Client: The target is the Mnd1 HTH domain-containing protein from Boreoeutheria: MSKKKGLSAEEKRTRMMEIFFETKDVFQLKDLEKIAPKEKGITSMSVKEVLQSLVDDGMVDCERIGTSNYYWAFPSKALHTRKRKLEALESQLSEGSQKHASLQKSIEKAKIGRCETAKQIK

The starting nanobody, numbered sequentially along its chain, is: QVQLVESGGGLVQAGGSLKVSCAASGRTVSDYIMAWFRQAPGKEREFVSGIDRSGSTEYADSVKGRFTISRDNTKNTVSLQMDSLKPEDTAVYYCAAADFNIKRLFIMPLYQYWGQGTQVTVSS

Consultant: All structures and binding outcomes here are model predictions, and experiments might show something different.

Client: Where does R104Y stand relative to the starting design?

Consultant: Level with it in predicted binding, so the start remains our baseline. Arg104, in the binder's CDR3 loop, rests against the target's Tyr70. Tyrosine keeps that contact and adds Val26. Elsewhere, the binder's Leu110 picks up the target's Phe74 while Ile102 loses Asp25, so the gains and losses may cancel.

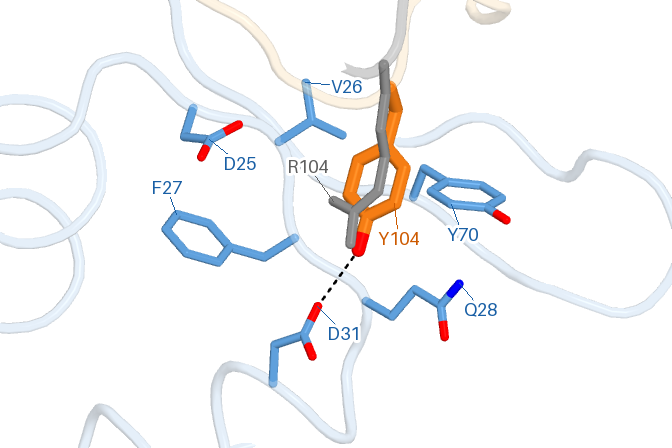
R104Y near the target's Val26 and Tyr70, with the old side chain gray, the new one orange and target residues blue. Here and below, any dashes link polar atoms that lie close in one sampled model; only those that persist from model to model count as bonds in the text.

Client: If F100G were built, would it beat the baseline?

Consultant: Probably not; it is predicted to fall short. The binder's Phe100 lies against the target's Lys24, Trp72 and Phe74. Glycine yields no reliable pose, plausibly because it removes the ring covering that aromatic patch and loosens CDR3.

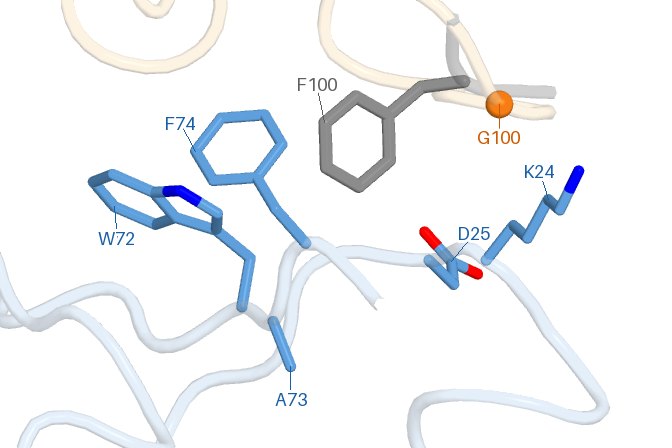
F100G, overlaid on the baseline pose, near the target's Lys24, Trp72 and Phe74.

Client: Does F100A with I107V gain or lose affinity?

Consultant: It loses predicted affinity, and its placement is uncertain. Alanine also removes the Phe100 ring, while valine shortens Ile107, which sits against the target's strand residues Ile65, Tyr70 and Trp72. Both reduce hydrophobic surface, though their shares of the loss can't be separated.

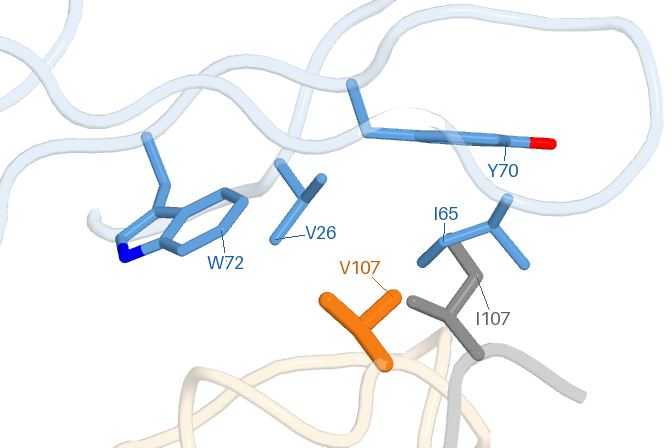
I107V beside the target's Ile65, Tyr70 and Trp72.

Client: Judge I102L with R104T: does binding drop?

Consultant: Yes, computed binding drops. The binder's Ile102 contacts the target's loop at Asp25 and Val26, and Arg104 reaches Tyr70. Leucine moves the branch point and threonine has much less reach. Either could spoil the fit, but there is no dependable structure to tell which.

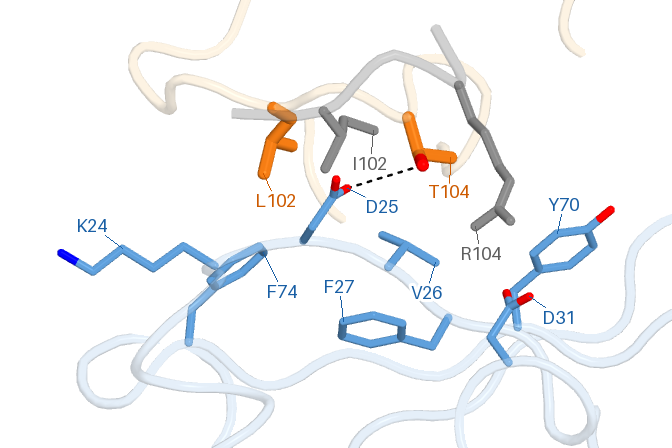
I102L and R104T near the target's Asp25, Val26 and Tyr70.

Client: Does N101E weaken or strengthen binding?

Consultant: It weakens it in the prediction. The binder's Asn101 only grazes the target's Thr23 and Lys24. Glutamate might seem a natural partner for that lysine, yet the variant has no well-defined pose, and such light contacts don't explain the loss.

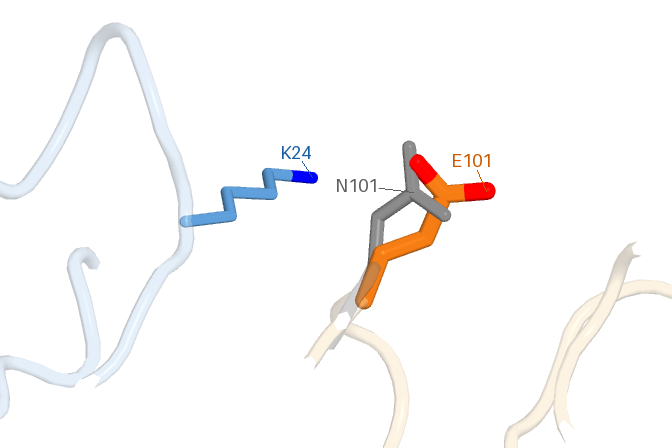
N101E, overlaid on the baseline pose, beside the target's Lys24.

Client: Any binding penalty from F106Y with L110F?

Consultant: Yes, a predicted penalty. The binder's Phe106 leans on the target's Ile65, and Leu110 fits against Val26 and Trp72. One change adds a hydroxyl at a nonpolar contact and the other a bulky ring. Crowding is possible, but the pose is too uncertain to blame either.

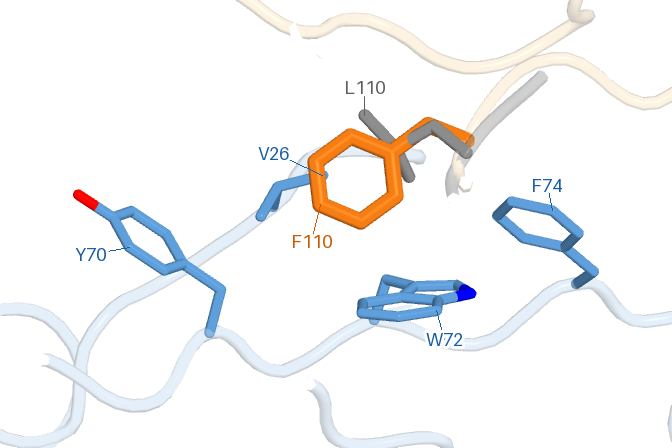
L110F near the target's Val26, Trp72 and Phe74.

Client: How does I102F compare with the baseline?

Consultant: About level in predicted binding, so we keep isoleucine. I can't say whether the ring preserves its contacts with the target's Asp25 and Val26, because the variant's placement is unreliable. Extra hydrophobic bulk brings no evident benefit here.

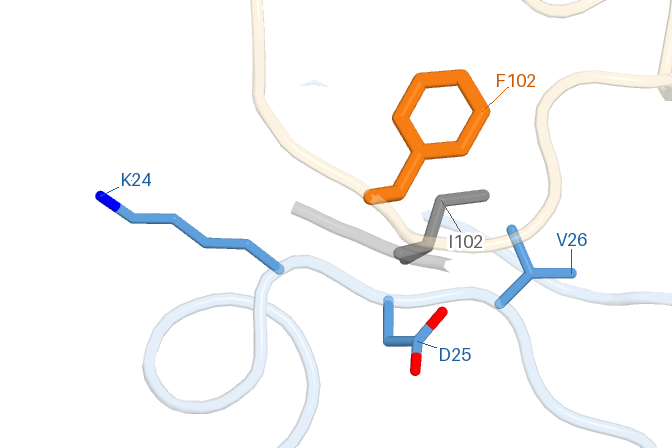
I102F beside the target's Lys24, Asp25 and Val26.

Client: Would D99E with R104M beat the baseline?

Consultant: Most likely, yes, by a large predicted margin, and it becomes the new baseline. The binder's Asp99 only brushes the target's Lys24, whereas the longer glutamate reaches Pro75. Methionine keeps position 104 against Tyr70, and Phe100 gains the target's Ala73. The loop may seat better overall, but neither change can be credited alone.

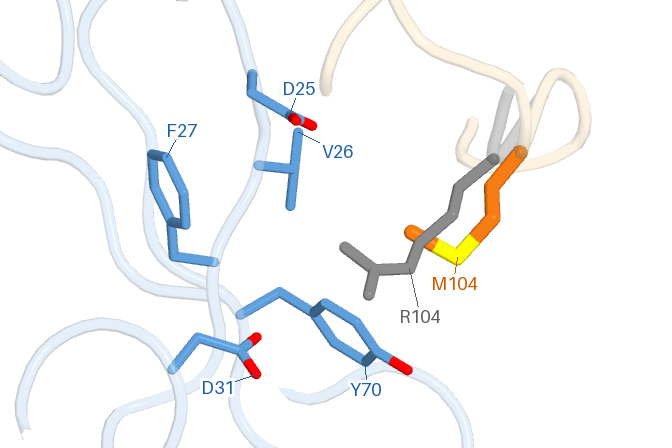
R104M near the target's Val26 and Tyr70.

Client: Does L110R gain or lose affinity against this baseline?

Consultant: It loses a great deal of predicted affinity, and no convincing pose emerges. The binder's Leu110 sits against the target's Val26 and Trp72. Arginine would bring a long, charged side chain to that nonpolar spot, where shedding its water is probably costly.

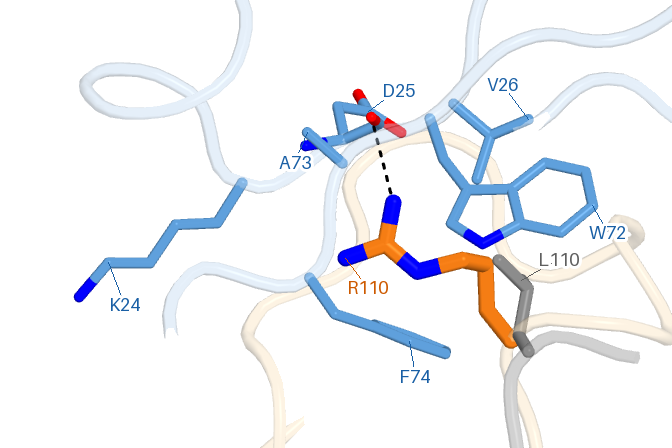
L110R near the target's Val26 and Trp72.

Client: Does binding drop with Q112V?

Consultant: Yes, the prediction drops sharply. The binder's Gln112 lies against the target's Phe74. Valine is more hydrophobic, but it is shorter and branches next to the backbone, so it may miss the ring or disturb CDR3. Without a trustworthy pose, that remains an inference.

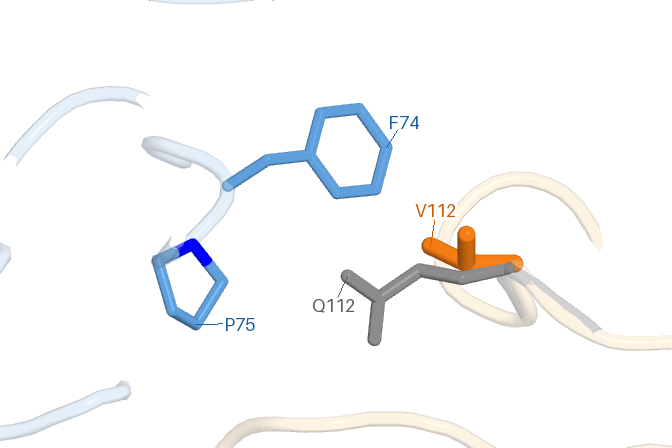
Q112V, overlaid on the baseline pose, near the target's Phe74 and Pro75.

Client: Do I102D and L110A together weaken or strengthen binding?

Consultant: They greatly weaken predicted binding and leave the pose unresolved. Aspartate replaces Ile102 next to the target's Asp25, where like charges could repel. Alanine removes most of the side chain that Leu110 lays against the target's Val26 and Trp72. Either could account for the loss.

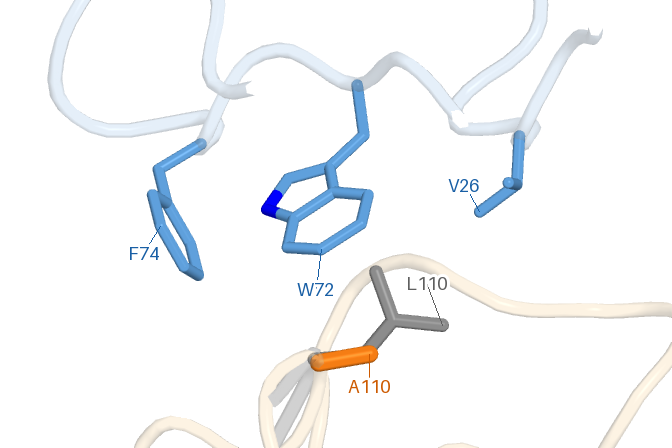
L110A, overlaid on the baseline pose, near the target's Val26 and Trp72.

Client: Any penalty from I102S?

Consultant: None; it's a predicted bonus, and this becomes the baseline. Isoleucine only packs against the target's Asp25 and Val26. Serine gives up Val26 but hydrogen-bonds to Asp25, suggesting that a small donor suits this acidic neighbor. The binder's Met104 now reaches Val26, and Phe106 and Ile107 gain contact with Tyr70. Arg53, in the binder's CDR2, also no longer sits close to the target's similarly charged Lys24.

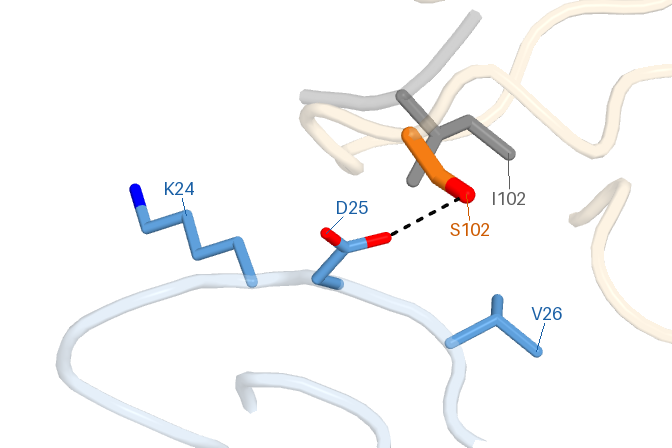
I102S beside the target's Lys24, Asp25 and Val26.

Client: Where does M104K with L110I stand?

Consultant: Ahead in predicted binding, so both changes carry forward. Lysine keeps methionine's packing against the target's Val26 and Tyr70 and adds a hydrogen bond to the Val26 backbone. Ile110 touches Val26 and Trp72, as leucine does. The binder's Phe100 gains Pro75 and Ile107 gains Val26, although Arg53 is near the target's Lys24 again. The hydrogen bond is a plausible contributor, but this pair alone can't establish that.

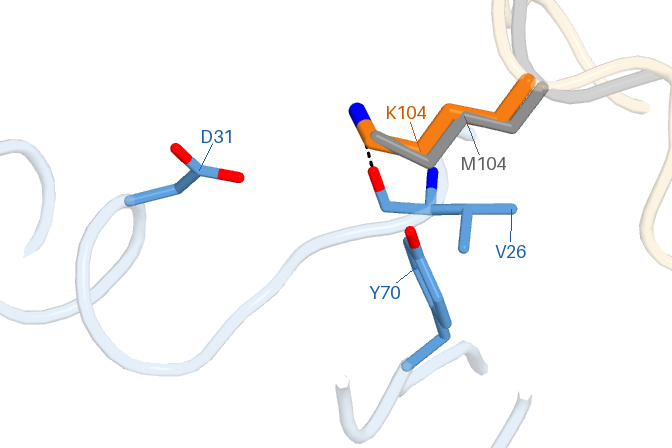
M104K near the target's Val26, Asp31 and Tyr70.

Client: If N101R with I110V were built, would it beat the baseline?

Consultant: Probably not; it is predicted to fall far short. Arginine retains the backbone-to-backbone hydrogen bond that Asn101 makes with the target's Lys24 in the baseline. The smaller Val110 keeps Trp72 but loses Val26, and the binder's Phe100 loses Ala73 and Pro75. Phe100 does gain Asp25, Ser102 gains Val26, and Arg53 is clear of Lys24. The lost hydrophobic packing may outweigh all that, though either change could be responsible.

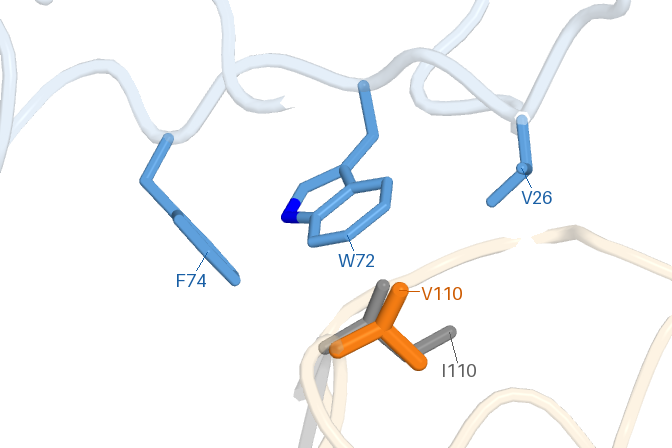
I110V near the target's Val26, Trp72 and Phe74.

Client: Does E99M with I110G gain or lose affinity?

Consultant: It loses heavily in the prediction and has no credible pose. The binder's Glu99 only skims the target's Lys24 and Pro75 in this baseline, and methionine removes its charge. Glycine takes away the whole side chain facing Val26 and Trp72. I suspect that gap, but the two effects aren't separated.

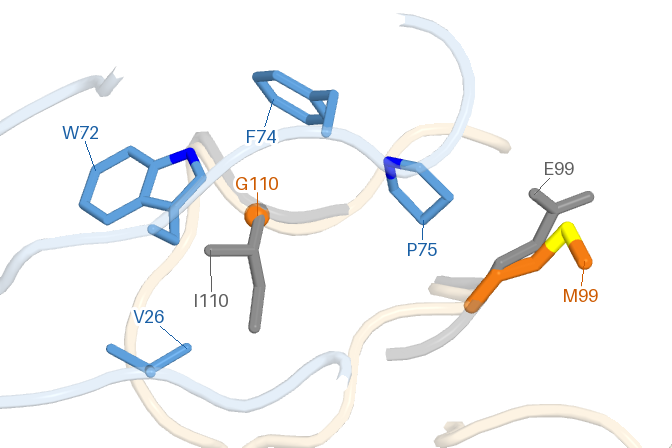
I110G and E99M, overlaid on the baseline pose, near the target's Val26, Trp72 and Pro75.

Client: Judge K104R: does binding drop?

Consultant: No, predicted binding holds steady, and lysine stays. Arginine keeps the hydrogen bond to the target's Val26 backbone and the Tyr70 contact. It gives up packing on Val26, but contacts and hydrogen-bonds to Gln28 and forms a salt bridge with Asp31. These bring no net gain, perhaps because water competes well for such polar groups.

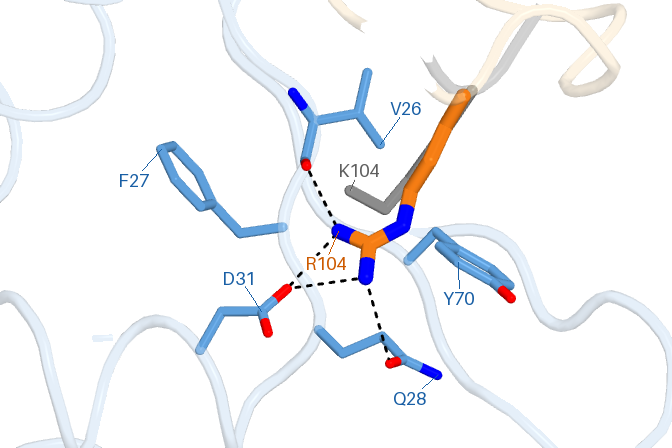
K104R near the target's Val26, Gln28, Asp31 and Tyr70.

Client: Does I110L weaken or strengthen binding?

Consultant: Neither; the prediction is steady, and the baseline keeps isoleucine. Both side chains fit against the target's Val26 and Trp72, although with leucine the binder's Phe100 loses Pro75. Since this undoes L110I at no clear cost, M104K probably supplies the gain from that earlier pair.

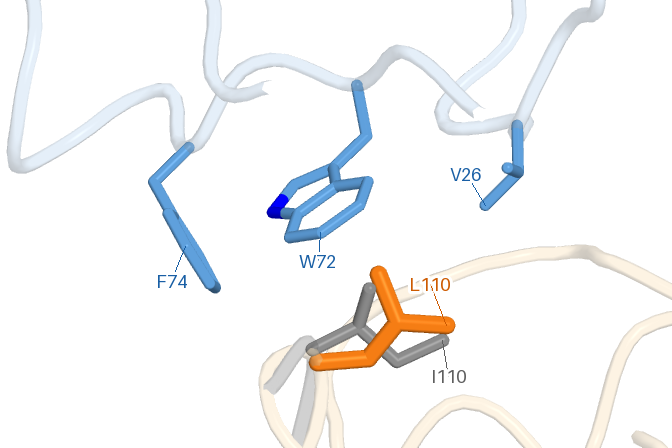
I110L near the target's Val26, Trp72 and Phe74.

Client: Any penalty from K104P with I107W?

Consultant: Yes, a large predicted penalty, with no reliable placement. Proline can't supply Lys104's hydrogen bond to the target's Val26, and it constrains the loop. Tryptophan may be too big for the space Ile107 occupies among the target's Val26, Ile65, Tyr70 and Trp72. Either or both could matter.

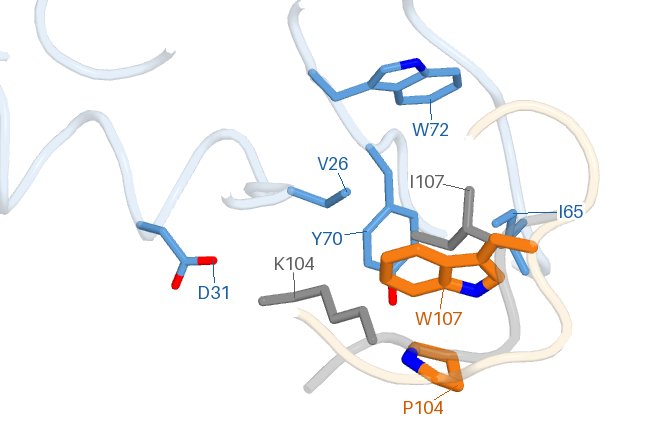
I107W and K104P near the target's Val26, Ile65, Tyr70 and Trp72.

Client: Which design comes out best overall?

Consultant: The one carrying D99E, I102S, R104K and L110I. It is predicted to bind far better than the start, with a confidently modelled interface. Its sequence is: QVQLVESGGGLVQAGGSLKVSCAASGRTVSDYIMAWFRQAPGKEREFVSGIDRSGSTEYADSVKGRFTISRDNTKNTVSLQMDSLKPEDTAVYYCAAAEFNSKKLFIMPIYQYWGQGTQVTVSS

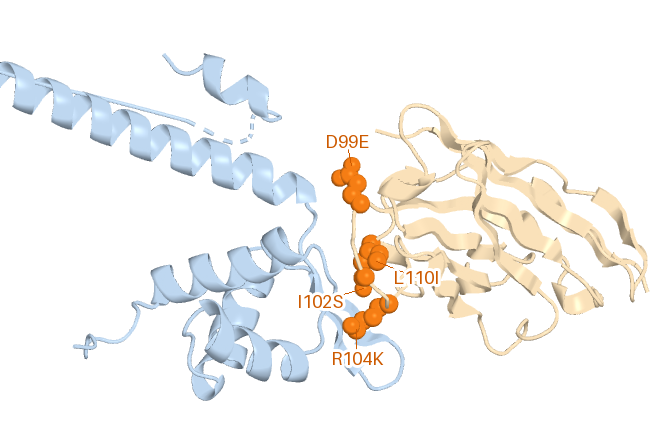
The final complex, with the target pale blue, the binder pale orange and side chains that differ from the start as orange spheres.

Client: What does this target want from a binder?

Consultant: The predictions favor a CDR3 that covers the hydrophobic surface around the target's Val26, Ile65, Tyr70, Trp72 and Phe74. The binder's Phe100 provides a ring spanning Val26 and Trp72 through Pro75. Phe106 and Ile107 cover Ile65 and Tyr70, Pro109 meets Glu63 and Trp72, and isoleucine or leucine at 110 bridges Val26 and Trp72. Against Phe74, glutamine at 112 is much preferred to valine.

Along the target's Lys24 to Val26 loop, they favor hydrogen bonds: the binder's backbone at 101 to Lys24, a small serine at 102 to Asp25, and lysine or arginine at 104 to the Val26 backbone, with enough length to lie against Tyr70. Glutamate at 99 belongs to the best design, though its own contribution is unresolved.

They disfavor stripping the ring from 100, or placing glutamate at 101 or arginine at 110. With less certainty, since these come from paired changes, they also disfavor smaller or aromatic residues at 107 and 110, tyrosine at 106, aspartate at 102, and threonine or proline at 104.